Nanobody substitutions against a YqcC family protein

The target was a YqcC family protein from Succinimonas: MSSFKELETILSEMENELKNLGLWDVPEPATEAFKSESPFYLDTMSFNEWLHYVLIRRLRDVIAASGKLPGKVRIFPYAYEYYNEDRSRYMGLLRSIHRLDSFFERTAAAS

The starting nanobody, numbered sequentially along its chain: EVQLVESGGGVVQPGGSLRLSCVASRITSSIGVMAWYRQTPGNQRDWLATIFGKTFVFYADSVKGRFTVSRDNAKNTVYLQMNSLRPEDTALYYCRDLIRGYWGQGTLVTVSS

Folding the sequences together gives this model.
């Protein structure tokens, strides 16, 4: 499986987990929300909005353009703390995020 | 409902230090994601730092190396240690719970001779 195929499989898993939570089919944040200097834009959007409209969208754009993937992606520790009040509800999403981190960790180690 | 109270602001000379505290009350679980902001008159609040849990901290470039965030979960308190203070650090400093969206009332820091 090519790296792009594996990555798309992981992104589809994350999308499905967000759908299962009712968090995928939500309005896109206003344009100003994307100008945040805060990590994961958490002052202007929720983590699920950042995953959908920033992370997944940008990675899919890279795949579609056959572009260069980012060299380092590490999201799981921060998502784990963000969803701390109801981790059991979010465990499927958290596993998919951990899988994404592992993918980029393996890709970085191989280069 | 979460209530955030900042304290520790005051007047200090350039080059001095202050430690701000943000105490969270009325929570049923630990605070997962907290941030510090500051605001000067006529401007929007500027992001300074975000702490995830106890150990993962991000800093704005303008304060990196001078400001340090730490946390005491037993006290539900987040600290902002400010060193090498400059006149441009004069501002009203706020903490914020990024999960629940609550702001504190702010504590004033004035850096002047």
């Amino acid at each position: 499986m090519s790296s792009f195929k594996e990555l798309e499989t992981i992104l589809s898993e994350m999308e499905n987990e967000l759908k299962n939570l009712g968090l995928w089919d939500v309005p896109e944040p206003a344009t100003e929300a994307f100008k945040s200097e805060s990590p994961f834009y958490l002052d202007t959007m929720s983590f699920n909005e950042w995953l959908h409209y920033v992370l997944i969208r940008r990675l899919r754009d890279v795949i579609a353009a056959s572009g260069k993937l980012p060299g380092k992606v590490r999201i799981f520790p921060y998502a784990y703390e963000y969803y701390n009040e109801d981790r059991s509800r979010y465990m499927g999403l958290l596993r998919s995020i951990h899988r994404l981190d592992s993918f980029f960790e393996r890709t970085a180690a191989a280069s | 409902e979460v209530q955030l109270v900042e304290s520790g602001g005051g007047v200090v000379q350039p080059g001095g230090s202050l430690r701000l505290s943000c105490v969270a009350s009325r929570i049923t679980s630990s605070i997962g994601v907290m941030a510090w902001y500051r605001q000067t008159p006529g401007n929007q609040r500027d992001w300074l730092a975000t702490i995830f849990g106890k150990t993962f901290v991000f800093y704005a470039d303008s304060v990196k190396g001078r400001f340090t965030v730490s946390r005491d979960n037993a006290k539900n308190t987040v600290y902002l240690q400010m060193n090498s203070l400059r006149p441009e650090d004069t501002a009203l400093y706020y903490c914020r719970d990024l999960i629940r969206g609550y702001w504190g009332q702010g504590t004033l820091v004035t850096v002047s001779s």

All structures here were computed, and every statement about binding rests on a prediction, not a measurement.

The first variant made F58K in the nanobody's CDR2, where phenylalanine lay against target Pro39 and Tyr78. It was strongly disfavored by the calculation, and the starting design remained the reference. No reliable complex emerged, probably because a flexible, charged lysine is a poor replacement for an aromatic face between two rings.

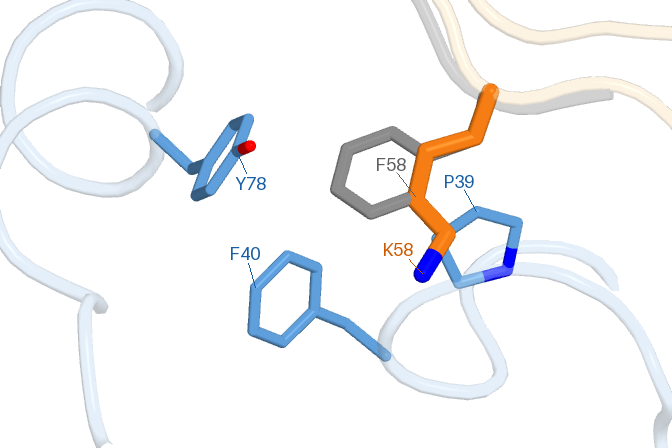
F58K is shown with target Pro39, Phe40 and Tyr78, with the old side chain gray, the new one orange and target residues blue. Only one of the repeated predictions is pictured each time, with dashes for its possible hydrogen bonds; the discussion ignores those that don't recur across predictions.

K54S, also in CDR2, replaced a lysine that had no persistent contact with the target. This variant was predicted to bind better and became the reference. Serine made no lasting contact either, so the contacts do not explain the gain.

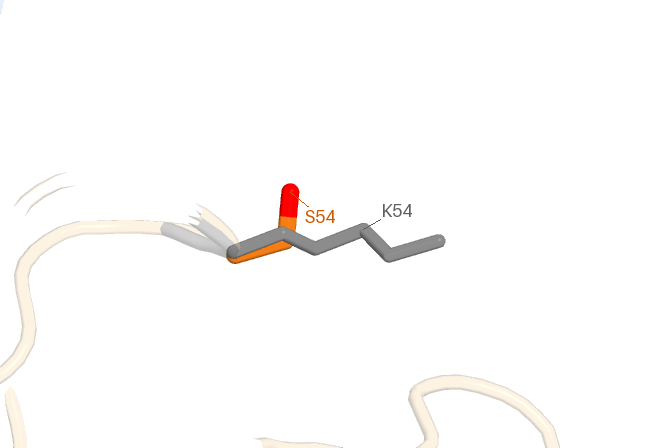
K54S is shown with no target residue close enough to be drawn.

In CDR1, G32L put a leucine where glycine grazed target Glu81 and Asn84. Predicted binding was much worse, and the substitution was dropped. Leucine found no stable partner, which suggests that its hydrophobic bulk did not suit this polar edge.

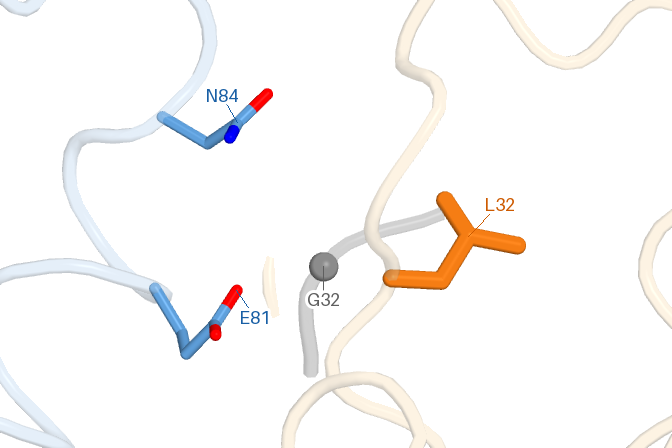
G32L is shown with target Glu81 and Asn84.

The next variant combined S29T in CDR1 with G53S in CDR2. Ser29 had hydrogen-bonded to target Glu85, while Gly53 only brushed target Glu81. The calculation disfavored the pair, and neither was kept. Thr29 still touched Glu85 but lost the hydrogen bond, and Ser53 rested against Glu81. Either the missing bond or crowding at position 53 could have been responsible.

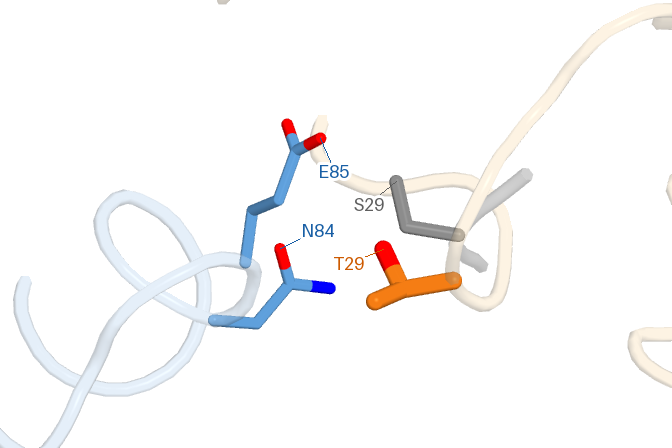
S29T is shown with target Asn84 and Glu85.

G53R placed an arginine at that same glycine beside target Glu81. It was predicted to bind far worse and was discarded. Despite the opposite charges, the complex could not be modelled with confidence. The loop may have needed glycine's small size or backbone freedom.

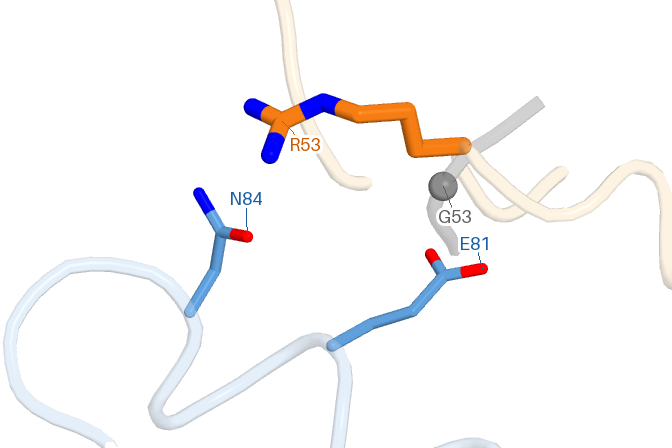
G53R is shown with target Glu81 and Asn84.

In CDR3, L98K replaced a leucine that sat against target Leu42. The calculation strongly disfavored it, leaving the reference unchanged. There was no dependable binding geometry to inspect, but a positive charge may have been unwelcome so near the nanobody's own Arg96.

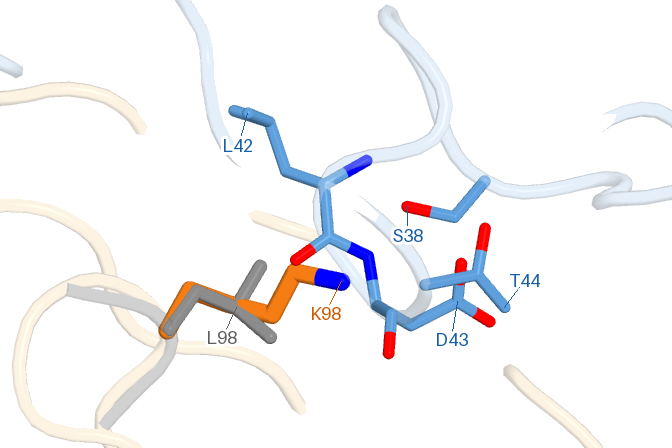
L98K, laid onto the earlier design's pose, is shown with target Ser38, Leu42, Asp43 and Thr44.

L98E exchanged the same leucine, with its contact to target Leu42, for glutamate. This variant was predicted to bind much better and became the reference. Glu98 still leaned on Leu42, and the nanobody's Arg96 gained a hydrogen bond to the Leu42 backbone. Glutamate may have helped orient that arginine where lysine would have repelled it. The nearby target Asp43 would, on its own, have suggested the opposite charge preference.

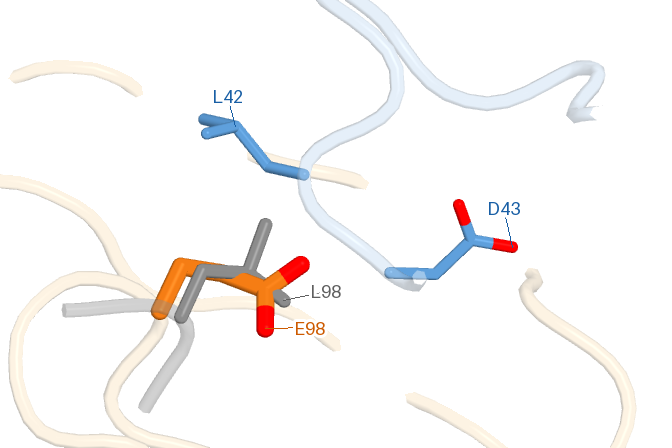
L98E is shown with target Leu42 and Asp43.

V33I lengthened a CDR1 valine that contacted target Tyr82. Predicted binding was worse, so valine stayed. Isoleucine reached target Glu81 as well as Tyr82, but the nanobody's Phe52 lost its contact with Glu81, and its Ser30 lost a backbone hydrogen bond to target Asn84. The extra carbon seemed to displace its neighbors.

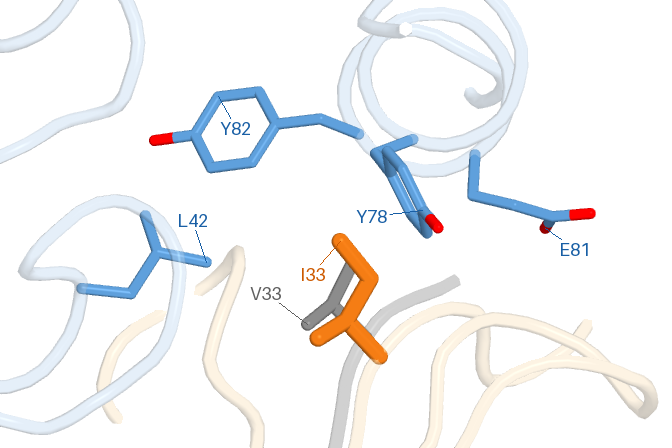
V33I is shown with target Leu42, Tyr78, Glu81 and Tyr82.

G32Y returned to the glycine lightly touching target Glu81 and Asn84. The variant was disfavored by the calculation and set aside. Tyrosine hydrogen-bonded to Asn84 and lay against both it and target Glu85, while the backbone bond from nanobody Ser30 disappeared. Those polar contacts may explain why it fared less poorly than leucine, although its bulk apparently still carried a cost.

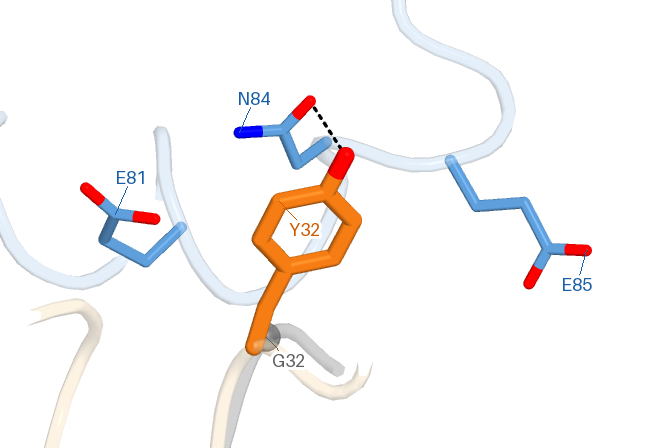
G32Y is shown with target Glu81, Asn84 and Glu85.

G32Y was then paired with G53S, replacing both glycines that skimmed target Glu81. The pair was predicted to bind far worse than the reference and was not retained. Tyr32 again bonded to target Asn84, Ser53 met Glu81, and the Ser30 bond was again absent. Since G32Y alone had cost less, even a serine at position 53 appeared to add a penalty, at least alongside tyrosine.

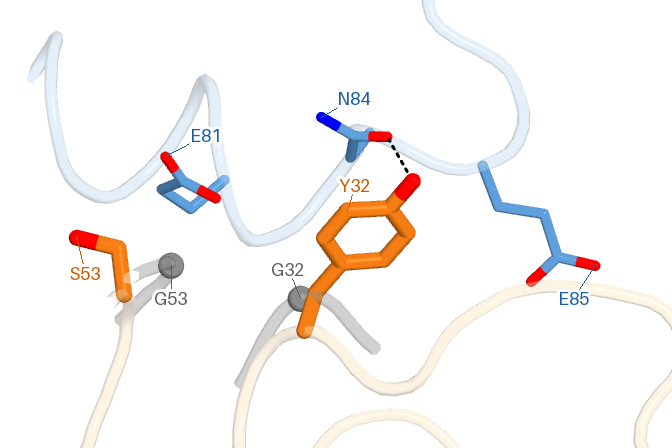
G32Y and G53S are shown with target Glu81, Asn84 and Glu85.

Another variant joined S29H to V33I. In this reference, Ser29 rested against target Glu85 and Val33 against target Tyr82. The calculation disfavored the combination, and the reference stood. His29 kept the Glu85 contact, and Ile33 extended its reach to target Leu42 and Glu81. The nanobody's Ser30 and Phe52 suffered the same losses as with V33I alone, so isoleucine could account for the result, leaving histidine's effect unclear.

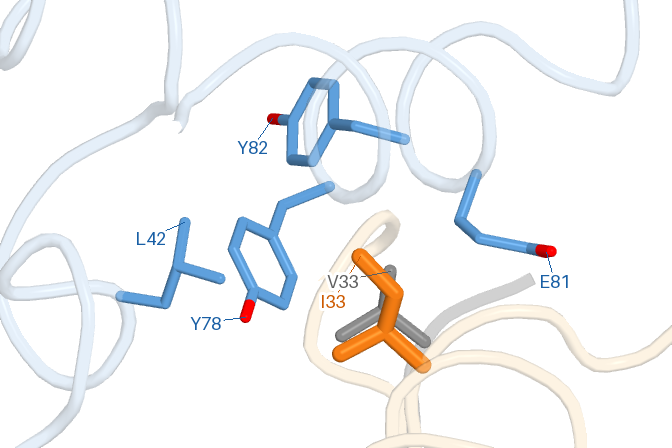
V33I is shown with target Leu42, Tyr78, Glu81 and Tyr82.

G32P introduced proline at the glycine bordering target Glu81 and Asn84. Predicted binding was essentially unchanged, and glycine was retained. Proline nestled against target Asn84 and Glu85, perhaps offsetting the Ser30 backbone bond, which was lost here too. Position 32 thus seemed to tolerate a compact residue more readily than a large one.

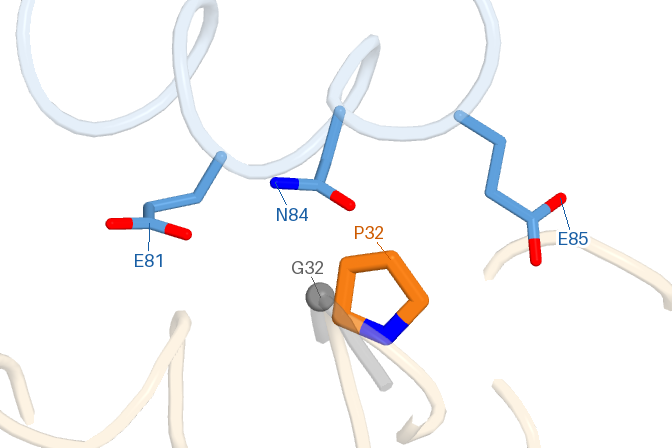
G32P is shown with target Glu81, Asn84 and Glu85.

G53R and F56E were made together in CDR2, where Gly53 grazed target Glu81 and Phe56 covered target Pro77 and Tyr78. The variant was strongly disfavored by the calculation and went no further. Arg53 formed a backbone hydrogen bond with Glu81, while Glu56 made a salt bridge to target Arg74 and a hydrogen bond to Tyr78, but gave up Pro77. The nanobody also lost its Ser30 bond, the Val33 contact with target Tyr82 and the Phe52 contact with target Leu42, and its Asp61 came close to the like-charged target Glu37. New polar bonds apparently could not compensate for the disturbed packing. G53R had already fared poorly alone, so the share of F56E was uncertain.

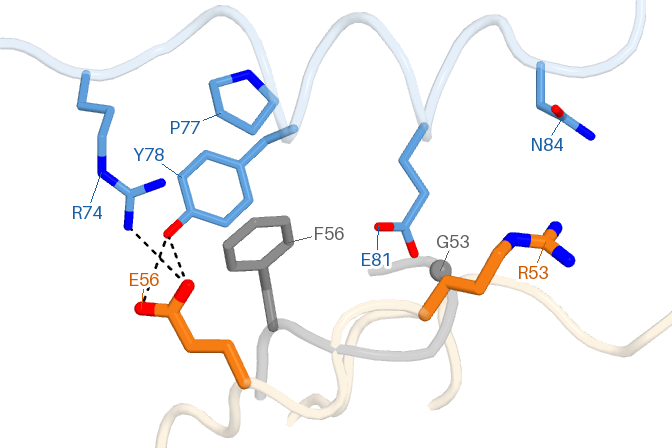
F56E and G53R are shown with target Arg74, Pro77, Tyr78, Glu81 and Asn84.

In CDR3, I99V was combined with G101K. Ile99 lay against target Tyr82, and Gly101 had no consistent partner. The calculation favored this variant, and both substitutions passed into the reference. Val99 preserved the Tyr82 contact, while Lys101 hydrogen-bonded to the backbone of target Leu42 and Met45. An amine reaching exposed carbonyl oxygens is a plausible source of the gain, though neither substitution was tested separately.

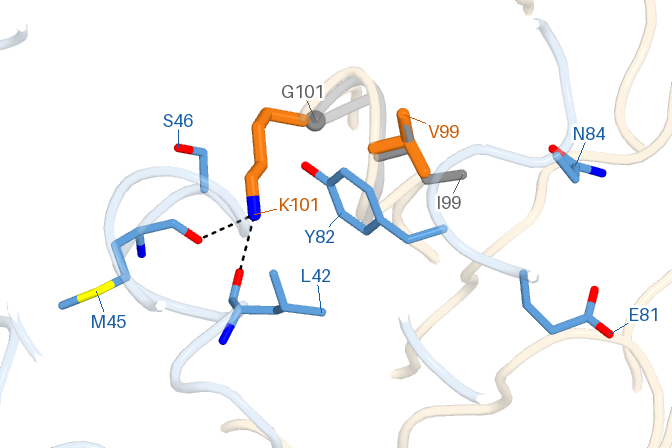
I99V and G101K are shown with target Leu42, Met45, Ser46, Glu81, Tyr82 and Asn84.

K101W exchanged that lysine, bonded to the backbone of target Leu42 and Met45, for tryptophan. Predicted binding became far worse, so lysine stayed. No credible complex was obtained. A rigid, bulky indole probably could not reproduce the reach and bonding of the amine.

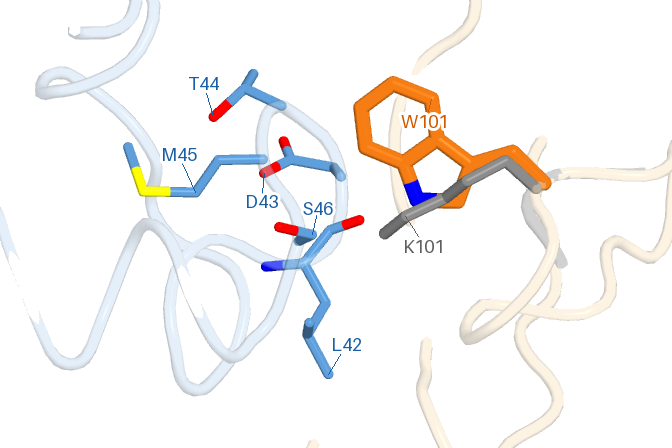
K101W, laid onto the earlier design's pose, is shown with target Leu42, Asp43, Thr44, Met45 and Ser46.

T50V swapped a hydroxyl for a methyl group at the CDR2 threonine touching target Pro39. The variant was predicted to bind worse and was not adopted. Valine contacted Pro39 and target Leu42, but the surroundings shifted. Nanobody Val33 moved from target Tyr82 to Tyr78 and Glu81, and nanobody Trp47 picked up target Asp43. The nanobody's Phe52 lost Pro39, and its Ser29 lost a hydrogen bond to target Glu85. Threonine may therefore have helped hold the interface in register.

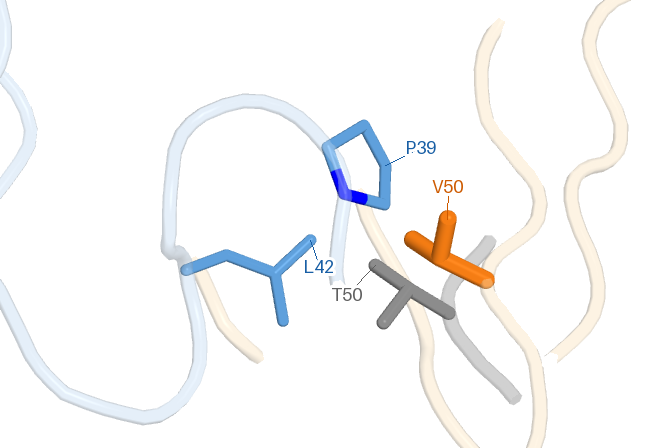
T50V is shown with target Pro39 and Leu42.

S30L altered the CDR1 serine that made a backbone hydrogen bond with target Asn84. The calculation disfavored it, and serine was kept. Leucine only skimmed Asn84 and target Glu85, and the bond was gone, suggesting that the larger side chain had shifted the loop without offering useful packing.

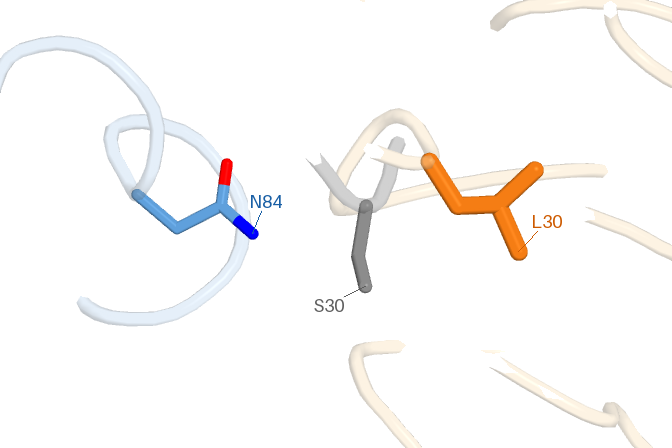
S30L is shown with target Asn84.

K101E reversed the charge of the lysine that bonded to the backbone of target Leu42 and Met45. It was predicted to bind much worse, and the reference was left as it was. The modelling did not settle on a trustworthy complex. A carboxylate cannot donate hydrogen bonds to carbonyl oxygens and would probably be repelled by them.

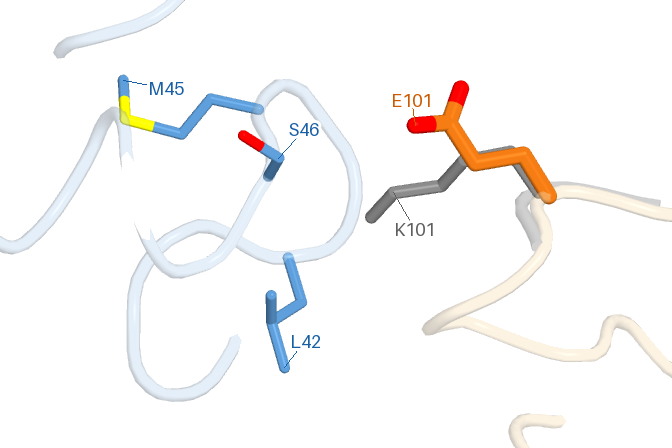
K101E, laid onto the earlier design's pose, is shown with target Leu42, Met45 and Ser46.

The best design overall carried K54S, L98E, I99V and G101K. It had a confidently modelled interface and was predicted to bind far better than the starting nanobody.

Its sequence was: EVQLVESGGGVVQPGGSLRLSCVASRITSSIGVMAWYRQTPGNQRDWLATIFGSTFVFYADSVKGRFTVSRDNAKNTVYLQMNSLRPEDTALYYCRDEVRKYWGQGTLVTVSS

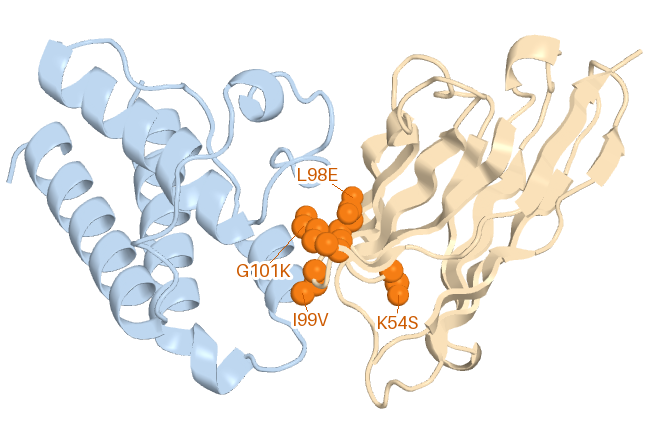
The final complex is shown with the target pale blue, the nanobody pale orange and the side chains that differ from the start as orange spheres.

Against this target, the predictions favored an aromatic core. The nanobody's Phe52, Phe56 and Phe58, with framework Trp47, covered the surface around target Pro39, Pro77 and Tyr78, although Trp47 and Phe52 were never varied. Beside them, threonine was preferred to valine at nanobody position 50, and valine to isoleucine at 33, where it shared target Tyr82 with Val99.

Along the target loop from Leu42 to Met45, the predictions favored backbone hydrogen bonds from the nanobody's Arg96 and Lys101, accompanied by glutamate at 98. At target Asn84 and Glu85, the best design kept small polar serines at 29 and 30 and a salt bridge from Arg100. It also kept glycine at 53 and serine at the non-contacting position 54. The changes to avoid, according to the calculation, were large side chains at 30, 32 or 53, charge in place of the aromatic ring at 58, lysine at 98, and tryptophan or glutamate at 101. Added contacts were generally not favored when they displaced existing ones.